# Fitting a minibinder to the toxin RelE

The target is RelE, an addiction module toxin from the Patescibacteria group.

Target sequence: MTYQIQVQKSAKKQLDKIPSIYRSKIGKAIDSLAFDPFQGKKLEGELRGNYSIRVWPYRIIYQIYKKELIVLIIEVGHRQGIY

Starting binder, 65 residues: MTEEEIKQQEKNAIKTLPFKIEAAKVAVINAIDAGDKKKTKENADELIQLKKNLQSAIDIYEELQ

The two are predicted to dock like this:
């Protein structure tokens, strides 16, 4: 069973600003979430209810909608917030 | 970012990540010595991620040569 990947408008804008060499690797990682969205790290604290995967040097934050079989990509940002 | 800026960024990461990896190894040992199983797992997971980051930086740097 595979999940449908949806990319939030703000995350799409973040992806558009990322150099293509990194964006290609990020795309492959996002595609892998369709087959196993639970591979990511479950976030706590302020980001509770979200998951993340790391694709150097970026981090992808997403939500899983199990009933709908949707993975919603919320944020793609540089790990250290500098860039 | 230009290709040259990306190469320099990855070159800098290749220089610095080994030091972060060594510090992460010490953090794992310290958590074990403290008997803190939750922190031990967290630190071990971070160590694994840092090693993956280093390999990724190397791969990207070489891809741009």
């Amino acid at each position: 069973m595979t999940y449908q990947i949806q990319v939030q408008k703000s995350a799409k804008k973040q992806l558009d600003k990322i150099p293509s060499i990194y964006r290609s690797k990020i795309g492959k990682a996002i595609d892998s979430l369709a087959f196993d969205p639970f591979q990511g790290k479950k976030l706590e604290g302020e980001l509770r209810g979200n998951y993340s995967i790391r694709v150097w040097p970026y981090r992808i934050i997403y939500q899983i909608y199990k009933k709908e079989l949707i993975v919603l990509i919320i944020e793609v940002g540089h790990r250290q917030g500098i860039y | 970012m230009t290709e040259e800026e990306i190469k320099q960024q990855e070159k800098n990461a290749i220089k610095t990540l080994p030091f972060k990896i060594e510090a992460a190894k010490v953090a794992v040992i310290n958590a074990i010595d403290a008997g803190d199983k939750k922190k031990t797992k967290e630190n071990a997971d971070e160590l694994i991620q840092l090693k993956k980051n280093l390999q990724s930086a190397i791969d990207i740097y070489e891809e741009l040569q």

Two binder helices meet a site on RelE made of loop residues Pro19 and Trp56, helical residues Ile21, Tyr22 and Lys25, and strand residue Arg54. All structures and binding effects here are computed, with a model scoring each interface, rather than measured. Each step mutates the current lead, the best binder so far.

## Step 1

Binder Gln9 hydrogen-bonds to target Tyr22, and binder Ser56 rests against target Trp56. What do Q9M and S56N do?

Prediction: The pair is predicted to impair binding. No reliable pose emerges; the loss of glutamine's polar tip or asparagine's extra bulk could be responsible.

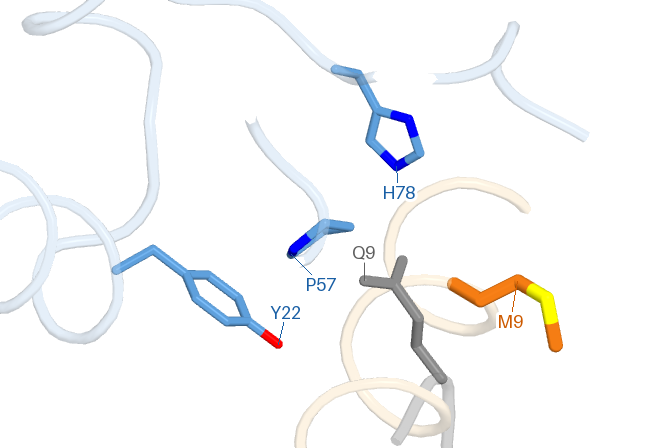
Q9M with target Tyr22, Pro57 and His78, showing the old side chain gray, the new one orange and target residues blue. Only one of the repeated predictions is pictured each time, with dashes for its possible hydrogen bonds; the text goes by what most predictions agree on, which may be fewer bonds.

## Step 2

Binder Ile6 touches target Pro19 and Tyr22, while binder Glu46 pairs with target Arg54. Binder Ile60 and Glu63 together cover target Ile21, Tyr22 and Lys25. How do I6T, E46V, I60Y and E63L fare?

Prediction: The variant is inferior by the score. Its placement is uncertain, but removing two acids that formed salt bridges is plausibly costly.

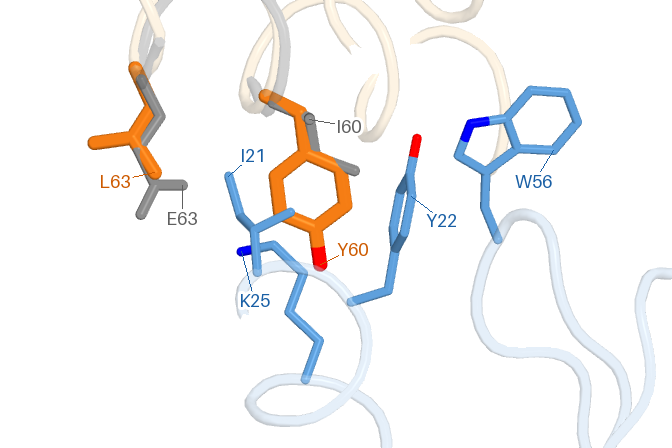
I60Y and E63L, overlaid on the earlier pose, with target Ile21, Tyr22 and Lys25.

## Step 3

Binder Asn53 lies against target Trp56, and binder Ile60 against target Tyr22 and Lys25. What if N53I and I60Q exchange their polar and nonpolar characters?

Prediction: Binding is expected to suffer. Without a dependable pose, contacts cannot say why.

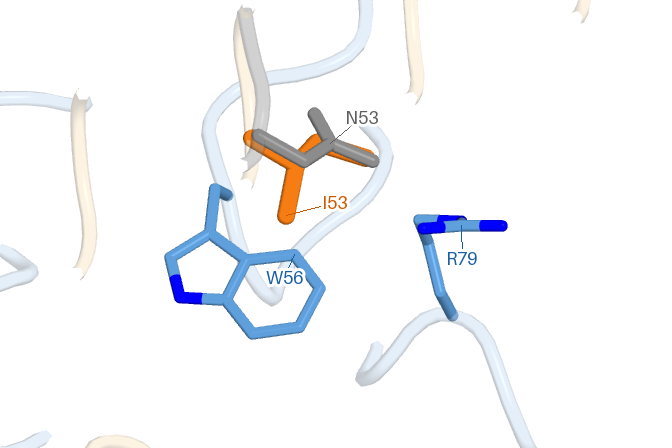
N53I, overlaid on the earlier pose, with target Trp56 and Arg79.

## Step 4

Binder Met1 grazes target Pro19, and binder Ala57 meets target Trp56. What follows from M1F and A57G?

Prediction: By the score, this design is inferior. Its pose is unresolved, though glycine removes a packing methyl group and may loosen the helix.

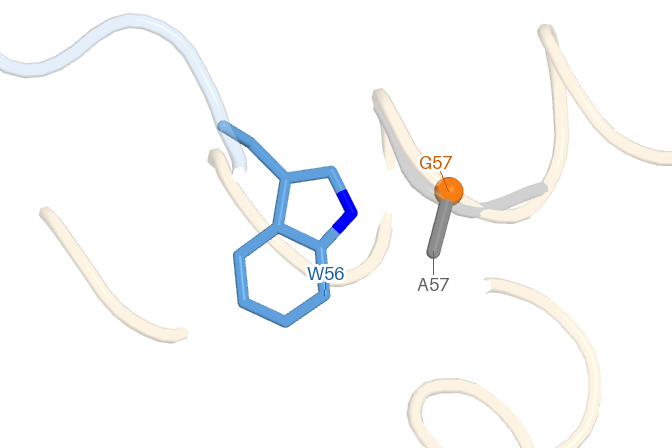
A57G, overlaid on the earlier pose, with target Trp56.

## Step 5

Binder Leu17 also leans on target Trp56. What happens when L17Q joins M1D, near target Pro19?

Prediction: The mutations are predicted to impair binding, so the starting design remains the current lead. The geometry is uncertain, but glutamine may suit the tryptophan ring less than leucine does.

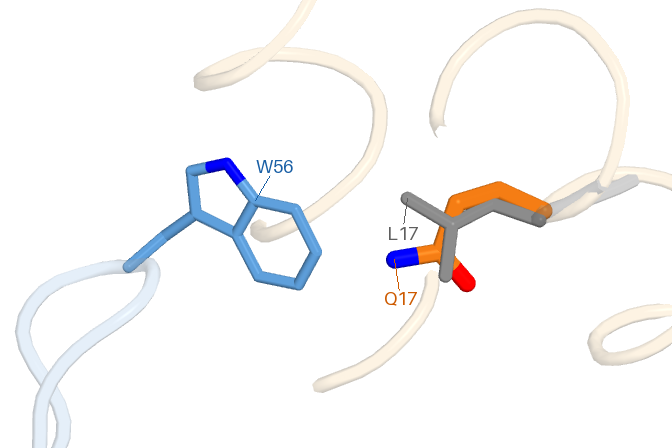
L17Q, overlaid on the earlier pose, with target Trp56.

## Step 6

Binder Lys7 has no lasting target contact, while binder Asn53 touches target Trp56. What do K7L and N53D bring?

Prediction: They are predicted to improve binding greatly, and the variant becomes the current lead. Binder Asp53 stays against target Trp56 and adds salt bridges to target Arg54 and Arg79. Binder Leu7 finds no steady partner, so charge pairing is the likelier explanation, although neither mutation is tested alone.

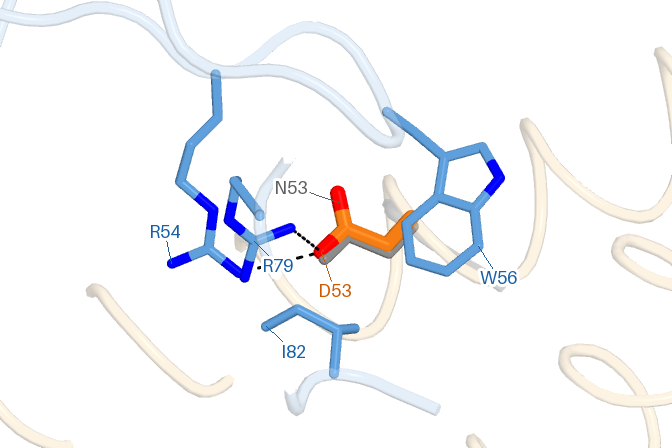
N53D with target Arg54, Trp56 and Arg79.

## Step 7

Binder Lys20 hydrogen-bonds to the backbone of target Gly81 and Ile82; binder Ile48 has no regular target partner. Where do K20E and I48T take us?

Prediction: The result is superior by the score, and both mutations carry forward. Binder Glu20 only brushes target Ile82, while binder Lys38 gains a salt bridge to target Glu44. An acid may suit this arginine-bearing surface, but the contacts do not settle the cause.

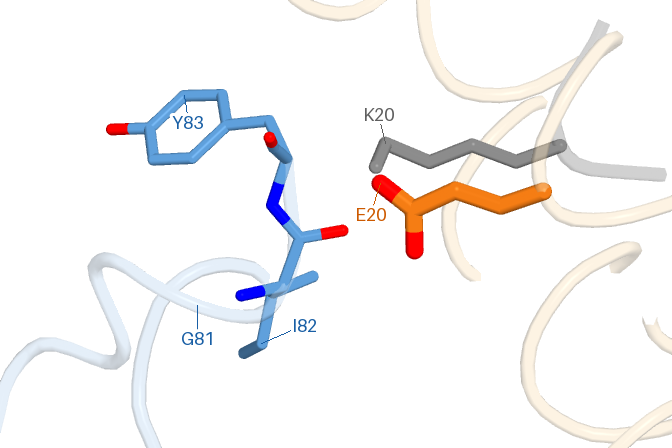
K20E with target Gly81, Ile82 and Tyr83.

## Step 8

Binder Gln9 hydrogen-bonds to target Tyr22 and now touches target Tyr83. Binder Glu3, Asn12 and Thr16, also on the first helix, lack steady target contacts. What of E3D, Q9F, N12D and T16S?

Prediction: The set is predicted to improve binding, and all four join the current lead. Binder Phe9 nestles against target Trp56, Pro57 and His78. Binder Glu10 stops packing against that tryptophan, and binder Lys38 loses its bridge. The new aromatic packing probably outweighs these losses, though the other mutations may contribute.

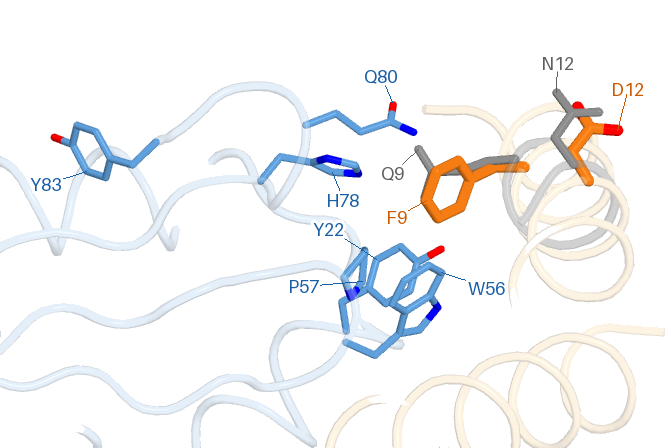
Q9F and N12D with target Tyr22, Trp56, Pro57 and His78.

## Step 9

Binder Glu10 hydrogen-bonds to target Tyr22 and Trp56. Binder Gln49 and Asp53 engage target Arg54, and binder Ile60 covers target Tyr22 and Lys25. How do E10Y, Q49E, D53L and I60F compare?

Prediction: They are far inferior by the score. No trustworthy pose results; replacing the acids at binder positions 10 and 53 likely sacrifices hydrogen bonds and a salt bridge.

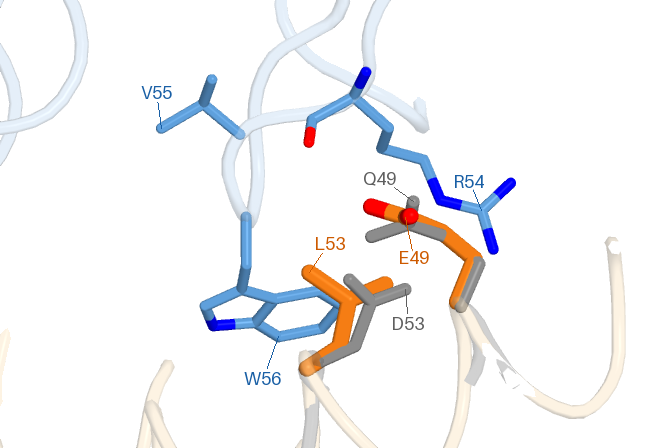
D53L and Q49E, overlaid on the earlier pose, with target Arg54 and Trp56.

## Step 10

Binder Glu20 now bridges to target Arg79, as binder Glu46 does to target Arg54. Binder Ser56 and Ala57 adjoin target Trp56. What do E20S, E46D, S56E and A57M do?

Prediction: Modelled binding is severely impaired. The arrangement is uncertain, but disrupted charge pairs and crowding at the tryptophan are both possible.

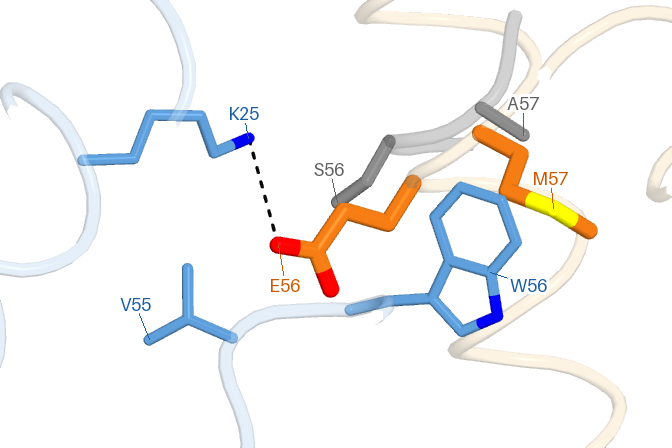
A57M and S56E with target Lys25, Val55 and Trp56.

## Step 11

Binder Phe9 contacts target Trp56, Pro57 and His78, whereas binder Glu42 has no persistent target partner. Do F9H and E42K matter?

Prediction: The pair is predicted to impair binding sharply. Binder His9 keeps target Trp56 and Pro57 but loses His78, although binder Glu10 regains its tryptophan packing. The smaller, more polar ring may fill this patch poorly, and the added positive charge may also hurt.

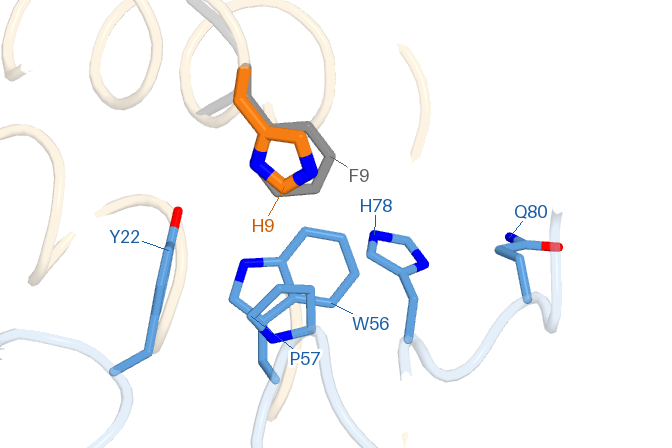
F9H with target Trp56, Pro57 and His78.

## Step 12

Binder Ala57 sits against target Trp56, and binder Glu63 against target Ile21. What comes of A57L and E63M?

Prediction: The score marks this variant as far inferior. The model cannot place it reliably; perhaps leucine overfills the space beside the tryptophan.

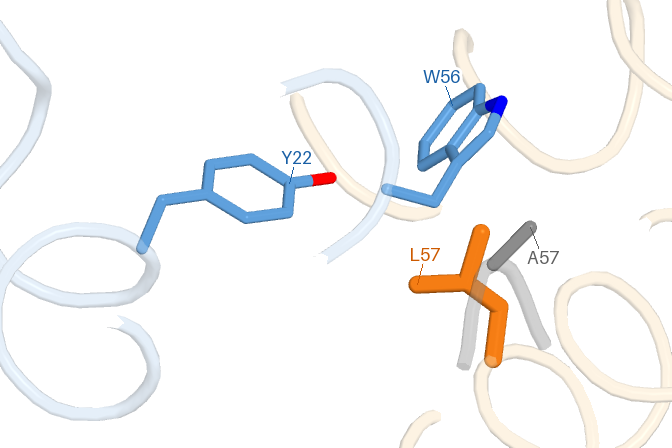
A57L with target Tyr22 and Trp56.

## Step 13

Binder Glu20 pairs with target Arg79, and binder Leu50 skims target Arg54 and Arg79. What about E20Q and L50F?

Prediction: These mutations are predicted to impair binding. Binder Gln20 holds no steady contact, and binder Phe50 still only skims the arginines. The lost bridge may matter, but so may the bulkier ring.

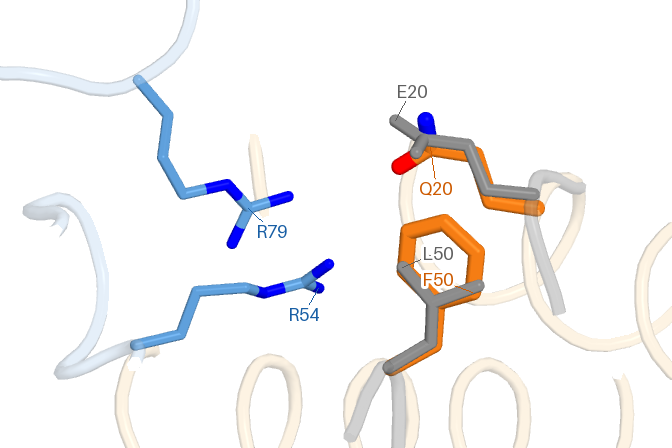
L50F and E20Q with target Arg54 and Arg79.

## Step 14

Binder Ile6 meets target Pro19 and Tyr22. Binder Phe9, Asp53 and Ala57 surround target Trp56, the aspartate also bridging to target Arg54. How do I6S, F9L, D53S and A57L fare?

Prediction: The design is far inferior by the score. With no settled pose, lost packing, lost charge and crowding all remain candidates.

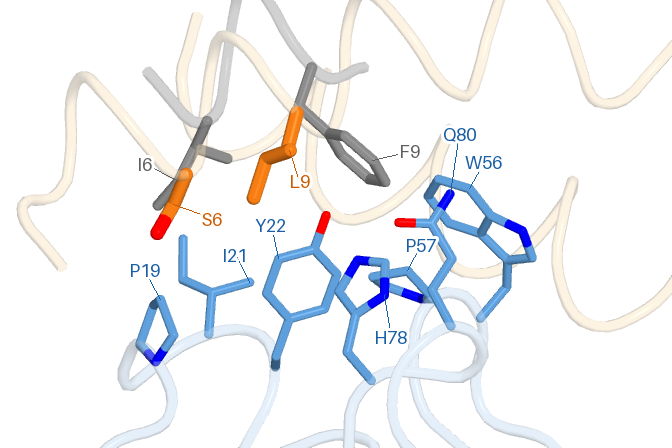
F9L and I6S with target Pro19, Tyr22, Trp56 and His78.

## Step 15

Binder Phe9 and Ala57 reach target Trp56 from different helices. What if F9N shrinks one while A57L enlarges the other?

Prediction: A large loss of binding is expected. The pose is doubtful, as with every enlargement of binder Ala57, which suggests limited room, though losing the aromatic ring could also explain it.

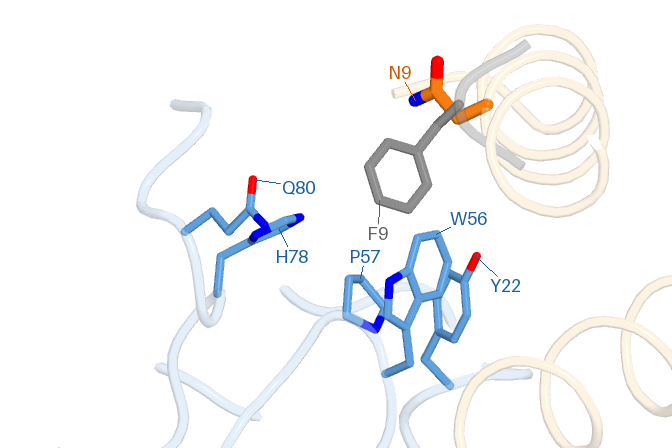
F9N with target Trp56, Pro57 and His78.

## Step 16

Binder Ile6 rests on target Pro19 and Tyr22, while binder Leu50 scarcely reaches target Arg54 and Arg79. What do I6W and L50W change?

Prediction: They are predicted to impair binding greatly. No convincing complex forms, possibly because one or both tryptophans are too large.

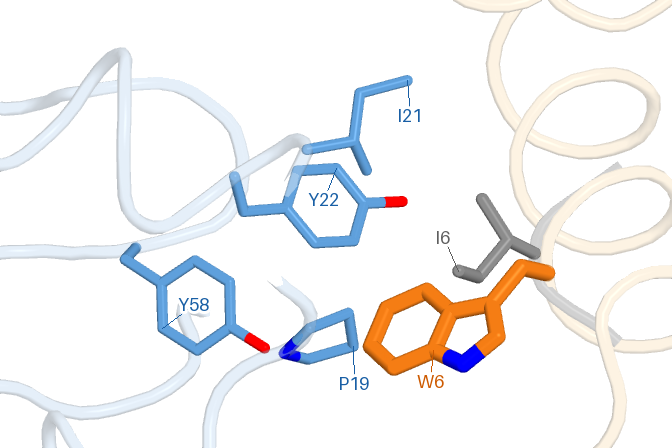
I6W, overlaid on the earlier pose, with target Pro19, Ile21 and Tyr22.

## Step 17

Binder Glu20 bridges to target Arg79, and binder Ser56 touches target Trp56. What follows from E20D and S56A?

Prediction: The score is essentially unchanged, and the current lead stays. Binder Ala56 preserves the tryptophan contact. The shorter binder Asp20 loses target Arg79, but binder Asp53 picks it up, which may compensate.

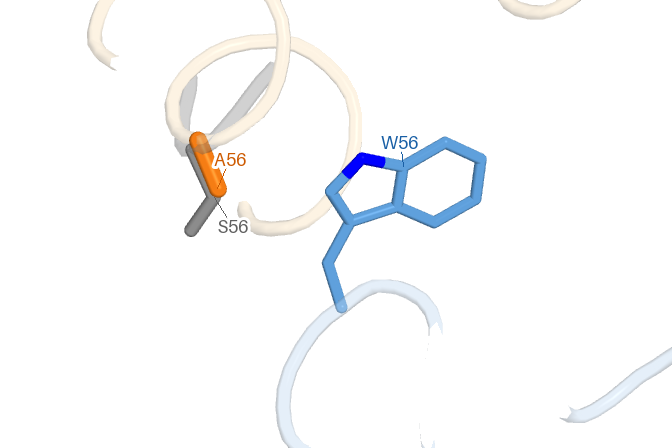
S56A with target Trp56.

## What RelE wants from a binder

The best design comes from step 8 and carries E3D, K7L, Q9F, N12D, T16S, K20E, I48T and N53D. It is far superior to the start by the score, and its interface is predicted with confidence.

Final sequence: MTDEEILQFEKDAIKSLPFEIEAAKVAVINAIDAGDKKKTKENADELTQLKKDLQSAIDIYEELQ

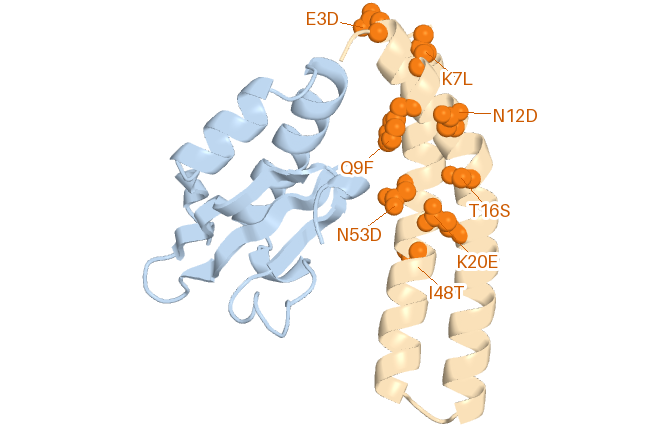
The final complex, with the target pale blue, the binder pale orange and side chains that differ from the start as orange spheres.

The predictions favor a close fit around target Trp56. The binder supplies aromatic Phe9, hydrogen-bonding Glu10, nonpolar Leu17 and small side chains at positions 13, 56 and 57. Alongside, binder Ile6, Ile60, Glu63 and Leu64 cover target Pro19, Ile21, Tyr22 and Lys25.

They also favor acids facing the arginines: binder Glu46 and Asp53 at target Arg54, and binder Glu20 at target Arg79, although that last bridge appears replaceable.

They disfavor binder variants that replace Phe9 or Ala57, remove the acid at position 53, or put large rings at positions 6, 50 or 60. Because every step combines mutations, these preferences for individual positions remain inferences.